Interviewer: How does a nanobody grip a β-sheet surface where aromatic and aliphatic side chains lie among charged ones?

Designer: It has to cover the greasy patches while leaving polar groups with partners or water. That is the problem posed by our target, a MORN repeat protein from Leptospira. Every structure and binding effect here is a prediction from computer-built interfaces, not a measurement.

Interviewer: The target sequence is: MAYENGDRFDGEFFEDIKHGSGIYHYSNGDVFEGEYQFGYKEGPGVYRYANGDQYIGSYSKGKRQGLGKYIYFDGLILDGYWENNHLQGNAKIVNAKGSLVLEGTWKDSRWIGIAPTSSSTNTVEIPNP

The starting nanobody is: QVQLQESGGGLVQAGGSLRLSCAASGSISSIRSMGWYRQAPGKEREFVAGIGPPDIAFYADSVKGRFTISRDNDTVYLQMNSLKPEDTAVYYCAASTRSLIFLESDVRYWGQGTQVTVSS

Co-folded model of the target and the binder:
């Protein structure tokens, strides 16, 4: 289905509403592939940005929700928990080899400091050269 | 190809606030992350705050809870609250073509710096 804003949807419908599997092509070059319920992204999905980044995780009511990975074009992976499109709680960034680059705590995608936990990897470290 | 211009520095009493701004111009389409570094007299330049995709902010331990970074397209801001004398430094705007900016070696472009002085 092609929309007036240049977006395109290729997928399943129930009673003329996006429902089931589908691929949504944004006019800006972004692509979402995943599940829909009643017109909203719901369940697992992959969002591919035109800039080469991608998000792999779950959606609820059209918003990123639950565990997910944000994969950067340069090979870094942000592994964390999302609520209503925002990174929440403890998250970590690893390089392509799986080595830890950064770990910390976020609220609404903003760093809020060291979590009140006993884990030594909950601190934001400025890596030494 | 990219020019970074800081503004908003100055003299402030301990406990006060300042807001720094940095506007990027030129070939800015390649910039992925922006942030702030600072250098006090006789010290090495250190990371302060950065912001990059997907709108994720990072802070040095020394400033978290007091400083807030934000970005509006090609302009990055640093709101500095509860300022302390140890925050006195030249603050540099930084931009990178890399996803993260907390490693100085990833910084591609630097501003000229703006002086922040916090008196006791």
């Amino acid at each position: 289905m092609a929309y007036e804003n240049g977006d395109r949807f290729d997928g399943e419908f129930f009673e003329d509403i996006k429902h089931g599997s589908g691929i949504y092509h944004y006019s800006n070059g972004d692509v979402f592939e995943g599940e829909y319920q009643f017109g909203y992204k719901e369940g697992p999905g992959v969002y591919r940005y035109a800039n080469g980044d991608q998000y792999i995780g779950s959606y609820s009511k059209g918003k990123r929700q639950g565990l997910g990975k944000y994969i950067y074009f340069d090979g870094l992976i942000l592994d964390g928990y999302w609520e209503n499109n925002h990174l929440q709680g403890n998250a970590k960034i690893v390089n392509a080899k799986g080595s830890l680059v950064l770990e910390g705590t976020w609220k609404d995608s903003r760093w809020i400091g060291i979590a009140p936990t006993s884990s030594s990897t909950n601190t934001v470290e400025i890596p030494n050269p | 190809q990219v020019q970074l211009q800081e503004s908003g520095g100055g003299l402030v009493q301990a406990g006060g606030s300042l807001r720094l701004s940095c506007a990027a111009s030129g070939s800015i389409s390649s910039i992925r992350s922006m942030g702030w570094y600072r250098q006090a007299p006789g010290k090495e330049r250190e990371f302060v705050a950065g912001i990059g995709p997907p709108d994720i902010a990072f802070y040095a331990d020394s400033v978290k809870g007091r400083f807030t970074i934000s970005r509006d397209n090609d302009t990055v801001y640093l709101q500095m609250n509860s300022l302390k004398p140890e925050d006195t430094a030249v603050y540099y705007c930084a931009a990178s073509t890399r996803s993260l900016i907390f490693l100085e070696s990833d910084v591609r472009y630097w501003g000229q710096g703006t002086q922040v002085t916090v008196s006791s």

Numbering runs sequentially along each chain, with no antibody scheme, and substitutions are always in the binder. The first mutant is P53W/L100W. In CDR2, P53 rests on target Y70 and its backbone hydrogen-bonds to target Y72; in CDR3, L100 meets target L76 and I93. True or false: relative to the start, this would favor binding.

Designer: False; it is predicted to disfavor binding greatly. No reliable pose emerges. Two bulky indoles may overcrowd the interface, though neither can be blamed alone.

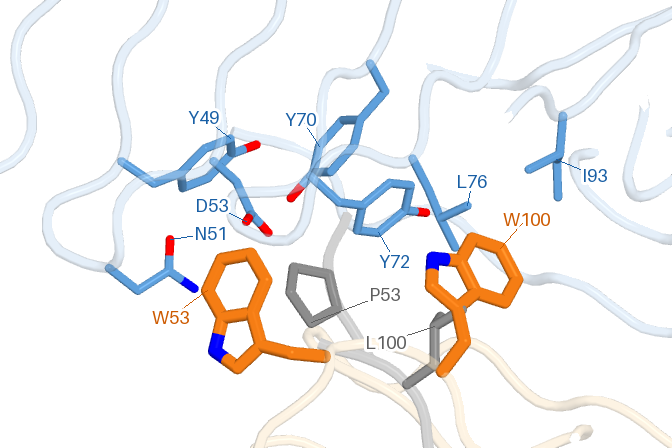
P53W/L100W near target Y70, Y72, L76 and I93, with old side chains gray, new ones orange and target residues blue. Here and below, any dashes link polar atoms that lie close in one sampled model; some don't hold up in repeat predictions, and the text doesn't count them.

Interviewer: P54D/F58I changes CDR2, where P54 lies against target Y70 and L78, and F58 against target I93, L102 and W106. Does it bind more tightly or more loosely?

Designer: More loosely, by prediction, and its placement is uncertain. Putting a carboxylate against a hydrophobic patch is a plausible cost, but the substitutions aren't separated.

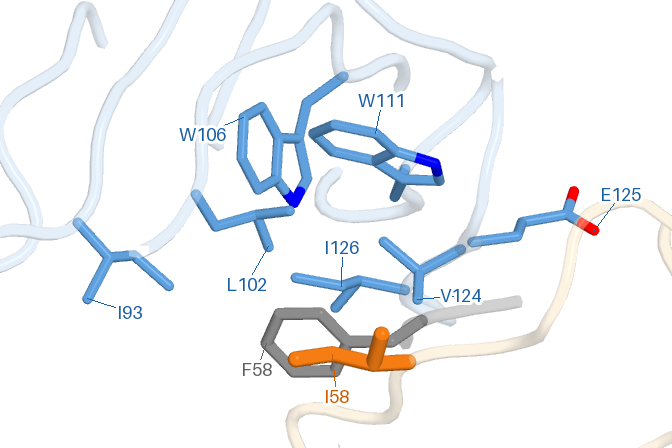
F58I with target I93, L102, W106 and W111.

Interviewer: P54L/D55Q replaces that proline along with D55, which grazes target S109. Does it bring stronger binding?

Designer: No, predicted binding weakens, with no dependable pose. Leucine is hydrophobic too, so proline's shape or its restraint of the backbone may matter, unless D55Q is responsible.

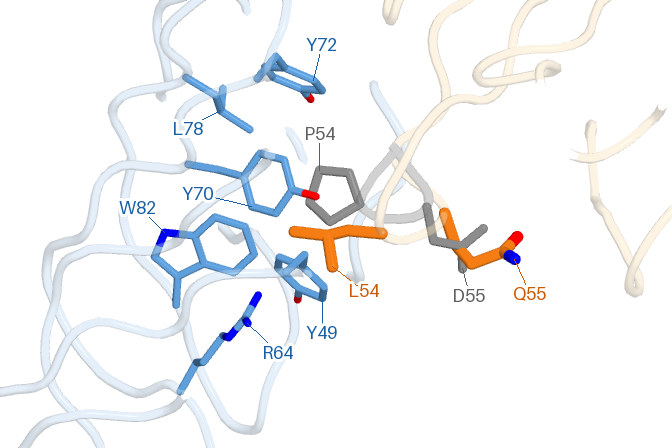
P54L/D55Q with target Y70, Y72, L78 and W82.

Interviewer: F102V shrinks a CDR3 residue that only brushes target V101, L102, I126 and P127. True or false: it would favor binding.

Designer: False; it is expected to disfavor binding. The mutant can't be placed with confidence, and the ring's faint contacts don't explain the loss.

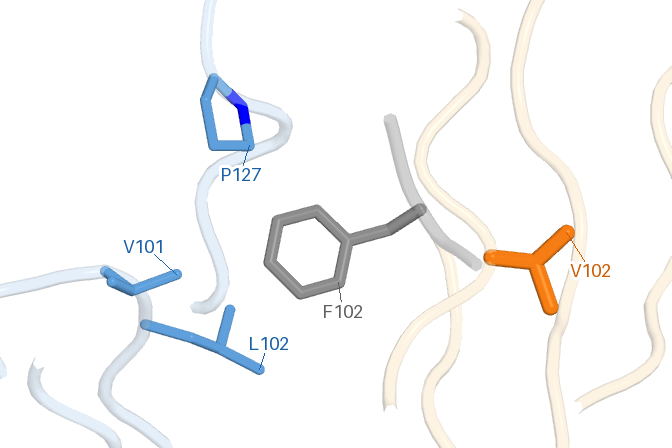
F102V laid onto the earlier design's pose, with target V101, L102 and P127.

Interviewer: P54V/F58P removes the proline beside target Y70 and L78, and the ring beside target I93, L102 and W106. Tighter or looser?

Designer: Looser, as modelled, again without a clear pose. Removing one proline and adding another could distort the backbone of CDR2.

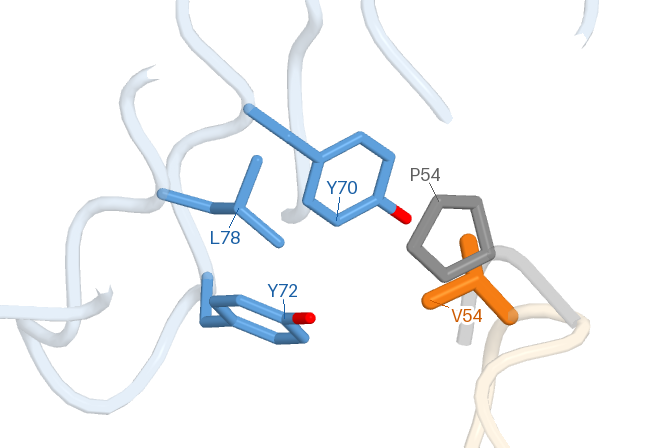
P54V with target Y70, Y72 and L78.

Interviewer: F102I replaces the ring that skims target V101, L102, I126 and P127. Does binding strengthen?

Designer: No; predicted binding is about level with the start. Isoleucine settles against target V124, which may make up for the lost ring.

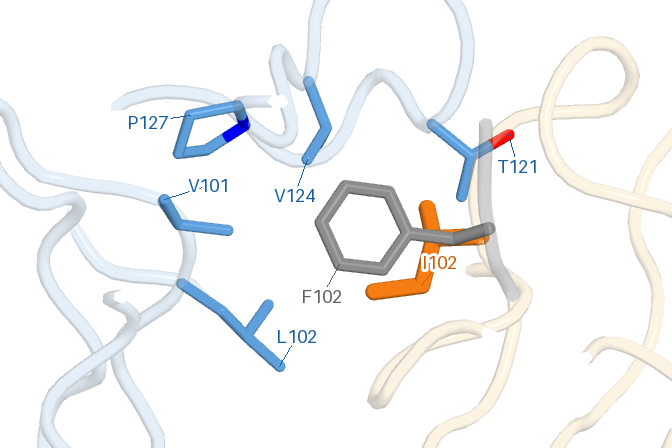
F102I with target V101, L102, V124 and P127.

Interviewer: F58Y/L100F alters two residues that share target I93, with F58 also on target L102 and W106, and L100 on target L76. True or false: this would favor binding.

Designer: False; computed binding is essentially unaffected. The pose shifts, and F100 reaches target Y72, L76, I93 and L102, while Y58 has no lasting contact. Binder P54 gains target Y72, but binder A57 loses its packing against target R110 and its backbone hydrogen bond with target W111. The gains and losses seem to cancel.

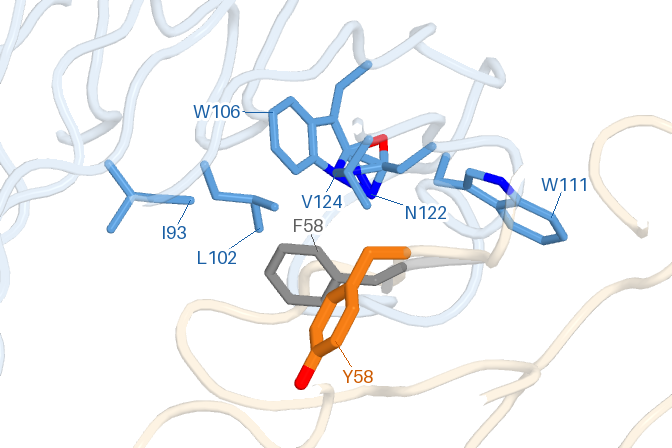
F58Y with target I93, L102, W106 and W111.

Interviewer: In R32L/D55L, the CDR1 arginine being replaced forms a salt bridge with target D53 and leans on target F73, while D55 hardly reaches target S109. Tighter or looser?

Designer: Looser, the prediction says, with no trustworthy pose. Leucine can't replace arginine's polar interaction, which may be the cost, though D55L could contribute. The start remains the running best.

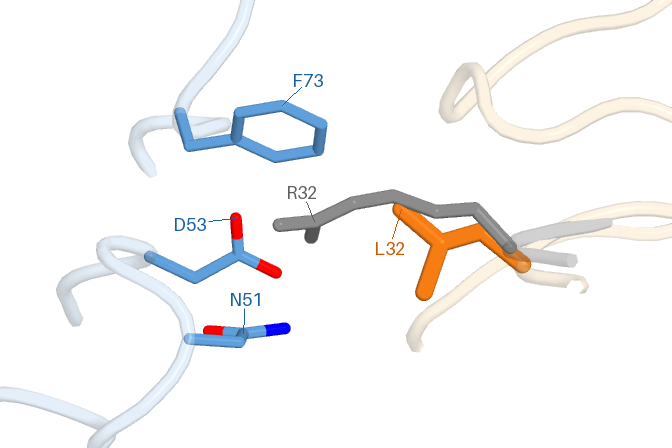
R32L with target N51, D53 and F73.

Interviewer: L103R puts a charge in CDR3, where leucine just grazes target P127. Does it bring stronger binding?

Designer: Yes, stronger binding is predicted, and this becomes the running best. The arginine has no persistent target contact, so contacts don't explain the gain. Perhaps this edge position suits a more water-compatible side chain.

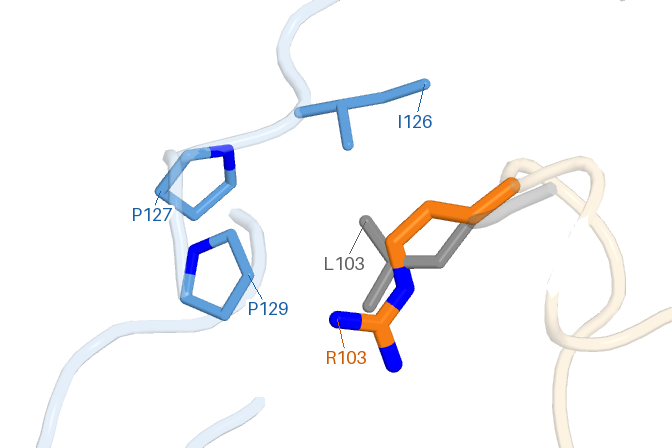
L103R with target I126, P127 and P129.

Interviewer: On that background comes I56N/F102Y. I56, in CDR2, sits against target L87 and S109, and F102 now against target I126. True or false: this would favor binding.

Designer: False; predicted binding falls sharply, and no pose is convincing. A polar amide probably covers target L87 poorly, although the tyrosine may share the blame.

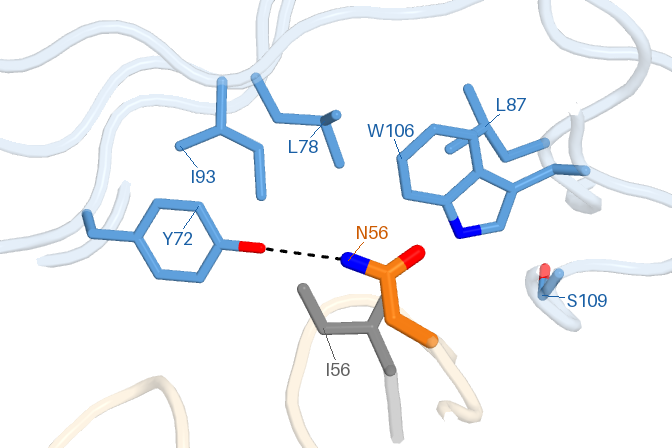
I56N with target L78, L87, W106 and S109.

Interviewer: F58I/Y59T trims two CDR2 rings. F58 contacts target I93, L102 and W106, while Y59 brushes target R110 and W111. Tighter or looser than the running best?

Designer: Tighter, as computed, so both substitutions carry forward. I58 nestles against target W106 and W111, and T59 only skims the latter. Two framework hydrogen bonds appear, from binder K64 to the backbone of target I112, and from the backbone of binder I69 to target R110. Smaller, β-branched residues may let this stretch lie closer to the target, but neither earns the credit alone.

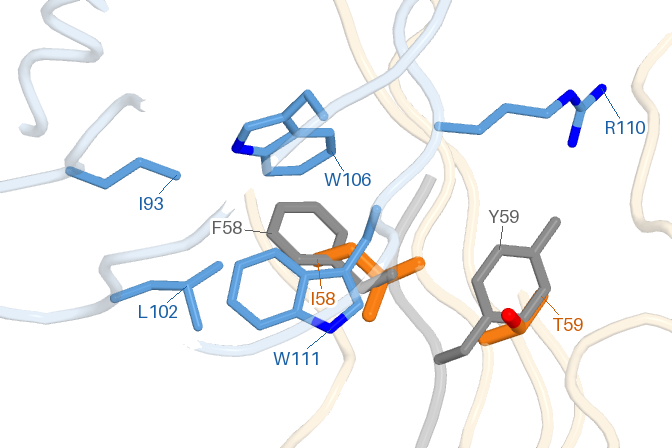
F58I/Y59T with target I93, L102, W106, R110 and W111.

Interviewer: S99A removes a CDR3 hydroxyl. S99 touches target Y72 and hydrogen-bonds to target D74 through both backbone and side chain. Does binding strengthen?

Designer: No; modelled binding roughly matches the running best, which keeps serine. Alanine retains the packing and the backbone bond, suggesting the hydroxyl adds little, perhaps because water serves the aspartate equally well.

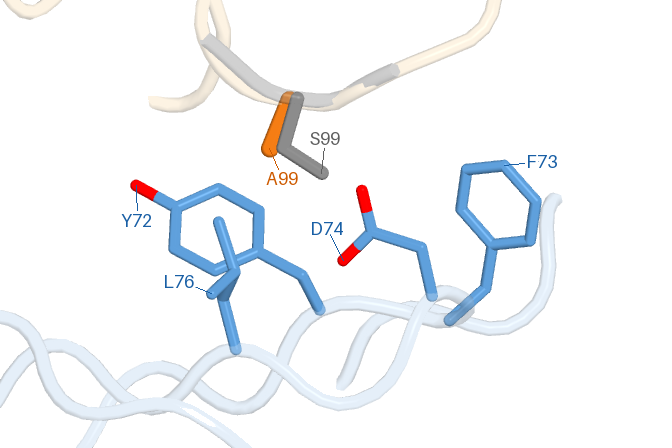
S99A with target Y72, F73, D74 and L76.

Interviewer: G52F/F102V adds a ring in CDR2, where glycine has no stable contact, and removes one in CDR3 that now rests on target L102. True or false: this would favor binding.

Designer: True, by prediction, and it becomes the running best. F52 covers target Y72 and I93, while V102 meets target I126. Filling unused hydrophobic space with F52 is a likely reason, since F102V alone was unfavorable. That was on another background, though, so the credit remains uncertain.

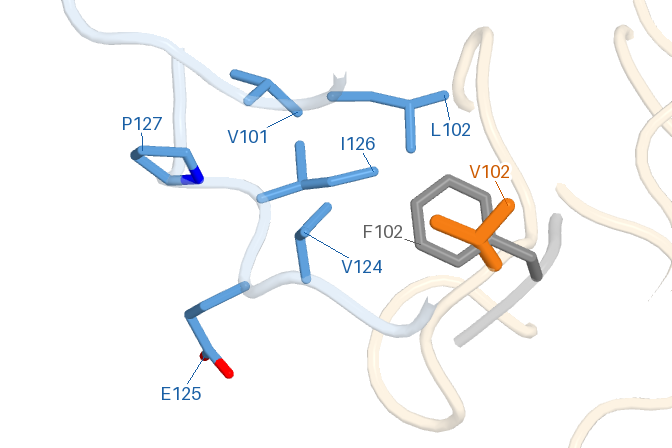
F102V with target L102, V124, I126 and P127.

Interviewer: V102L/R103K is a conservative pair. V102 touches target I126, and R103 now lies against target V124. Tighter or looser?

Designer: Neither; it is expected to bind about as well, and isn't kept. Binder L102 merely grazes target L102, and K103 finds no regular partner. The two lost contacts apparently contribute little.

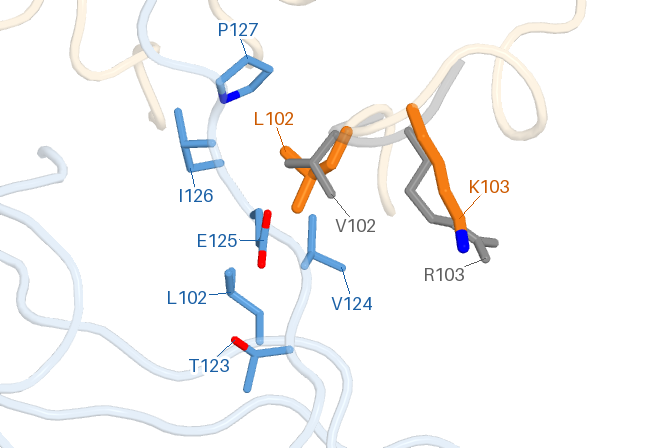
V102L/R103K with target L102, V124 and I126.

Interviewer: T59A/S105K changes the threonine that brushes target W111 and a CDR3 serine with no consistent contact. Does it bring stronger binding?

Designer: No; predicted binding stays about the same, and the running best stands. K105 hydrogen-bonds to target N128 and binder D61 meets target N122, but binder I58 loses target W106. The peripheral gains may only offset that loss.

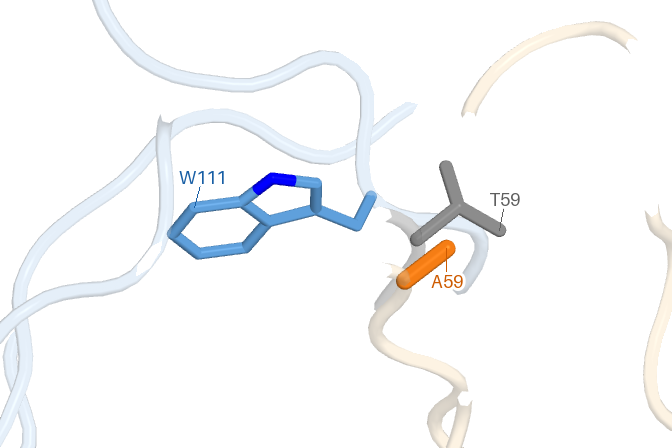
T59A with target W111.

Interviewer: R103Y exchanges the arginine on target V124 for an aromatic residue. True or false: it would favor binding.

Designer: False; computed binding hardly moves, so arginine stays. Tyrosine hydrogen-bonds to the backbone of target V101 instead, apparently an even trade.

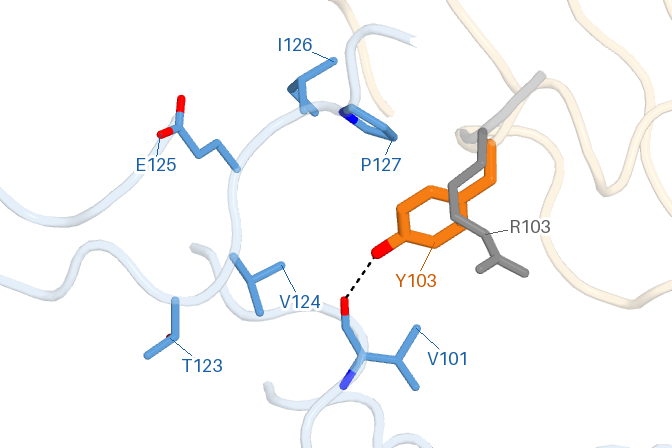
R103Y with target V101, V124 and I126.

Interviewer: I58F/T59Y restores the original rings, where I58 contacts target W106 and W111 and T59 skims the latter. Tighter or looser?

Designer: Neither, as modelled, so the running best is unchanged. F58 meets target L102, W111 and N122. Y59 lies on target W111 and its backbone hydrogen-bonds to target N122, while binder K64 also gains that tryptophan. The earlier advantage of the smaller pair seems to depend on the surrounding residues.

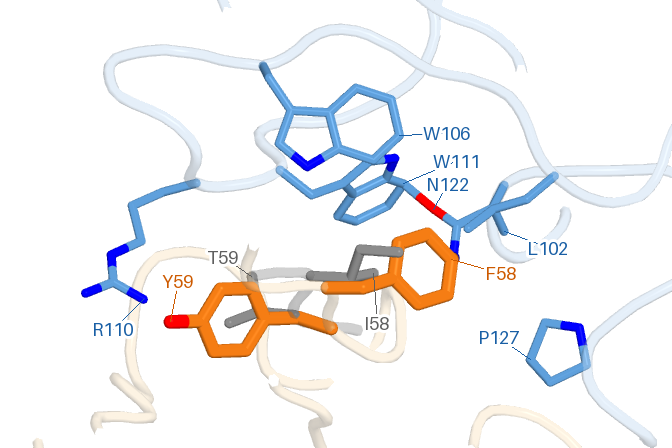
I58F/T59Y with target L102, W106, W111 and N122.

Interviewer: Which design is best overall?

Designer: The one carrying G52F/F58I/Y59T/F102V/L103R. It is predicted to bind far better than the start, with a confidently modelled interface. Its sequence is: QVQLQESGGGLVQAGGSLRLSCAASGSISSIRSMGWYRQAPGKEREFVAGIFPPDIAITADSVKGRFTISRDNDTVYLQMNSLKPEDTAVYYCAASTRSLIVRESDVRYWGQGTQVTVSS

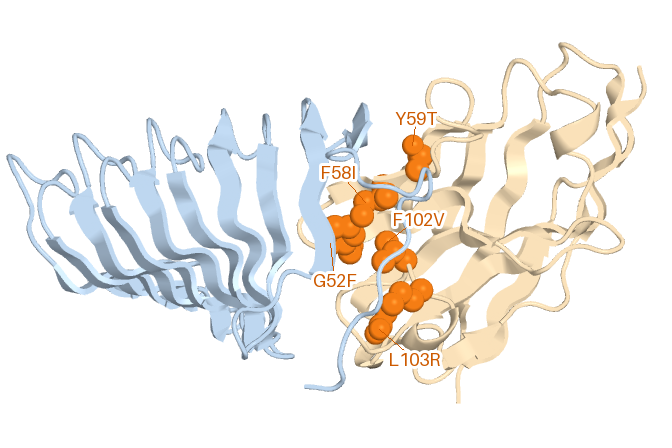
The whole final complex, with the target pale blue, the binder pale orange and side chains that differ from the start as orange spheres.

Interviewer: What does this target want from a binder?

Designer: The predictions favor hydrophobic cover of its strands, mostly from CDR2. That means an aromatic at binder 52 over target Y72 and I93, compact prolines at 53 and 54 around target Y70, and an aliphatic at 56 on target L87 and W106. Binder 58 takes isoleucine or phenylalanine beside target W111, and the backbone of binder A57 hydrogen-bonds to target W106, S109 and W111.

Around that core, binder R32 rests on target F73 and, in the final design, bonds to the backbone of target N51. A small residue at binder 99 keeps the backbone bond to target D74, and a hydrophobic one at 100 covers target L76 and I93. The rim is more permissive: binder 103 accepts arginine, lysine or tyrosine, while the preference at binder 102 seems to depend on context.

Interviewer: And what should a binder avoid?

Designer: The predictions disfavor mutants that replace either CDR2 proline, put tryptophans at 53 and 100, make 56 polar or swap R32 for leucine. Each warning comes from paired substitutions, so none convicts a single residue. Extra hydrogen bonds at the rim also don't reliably improve predicted binding.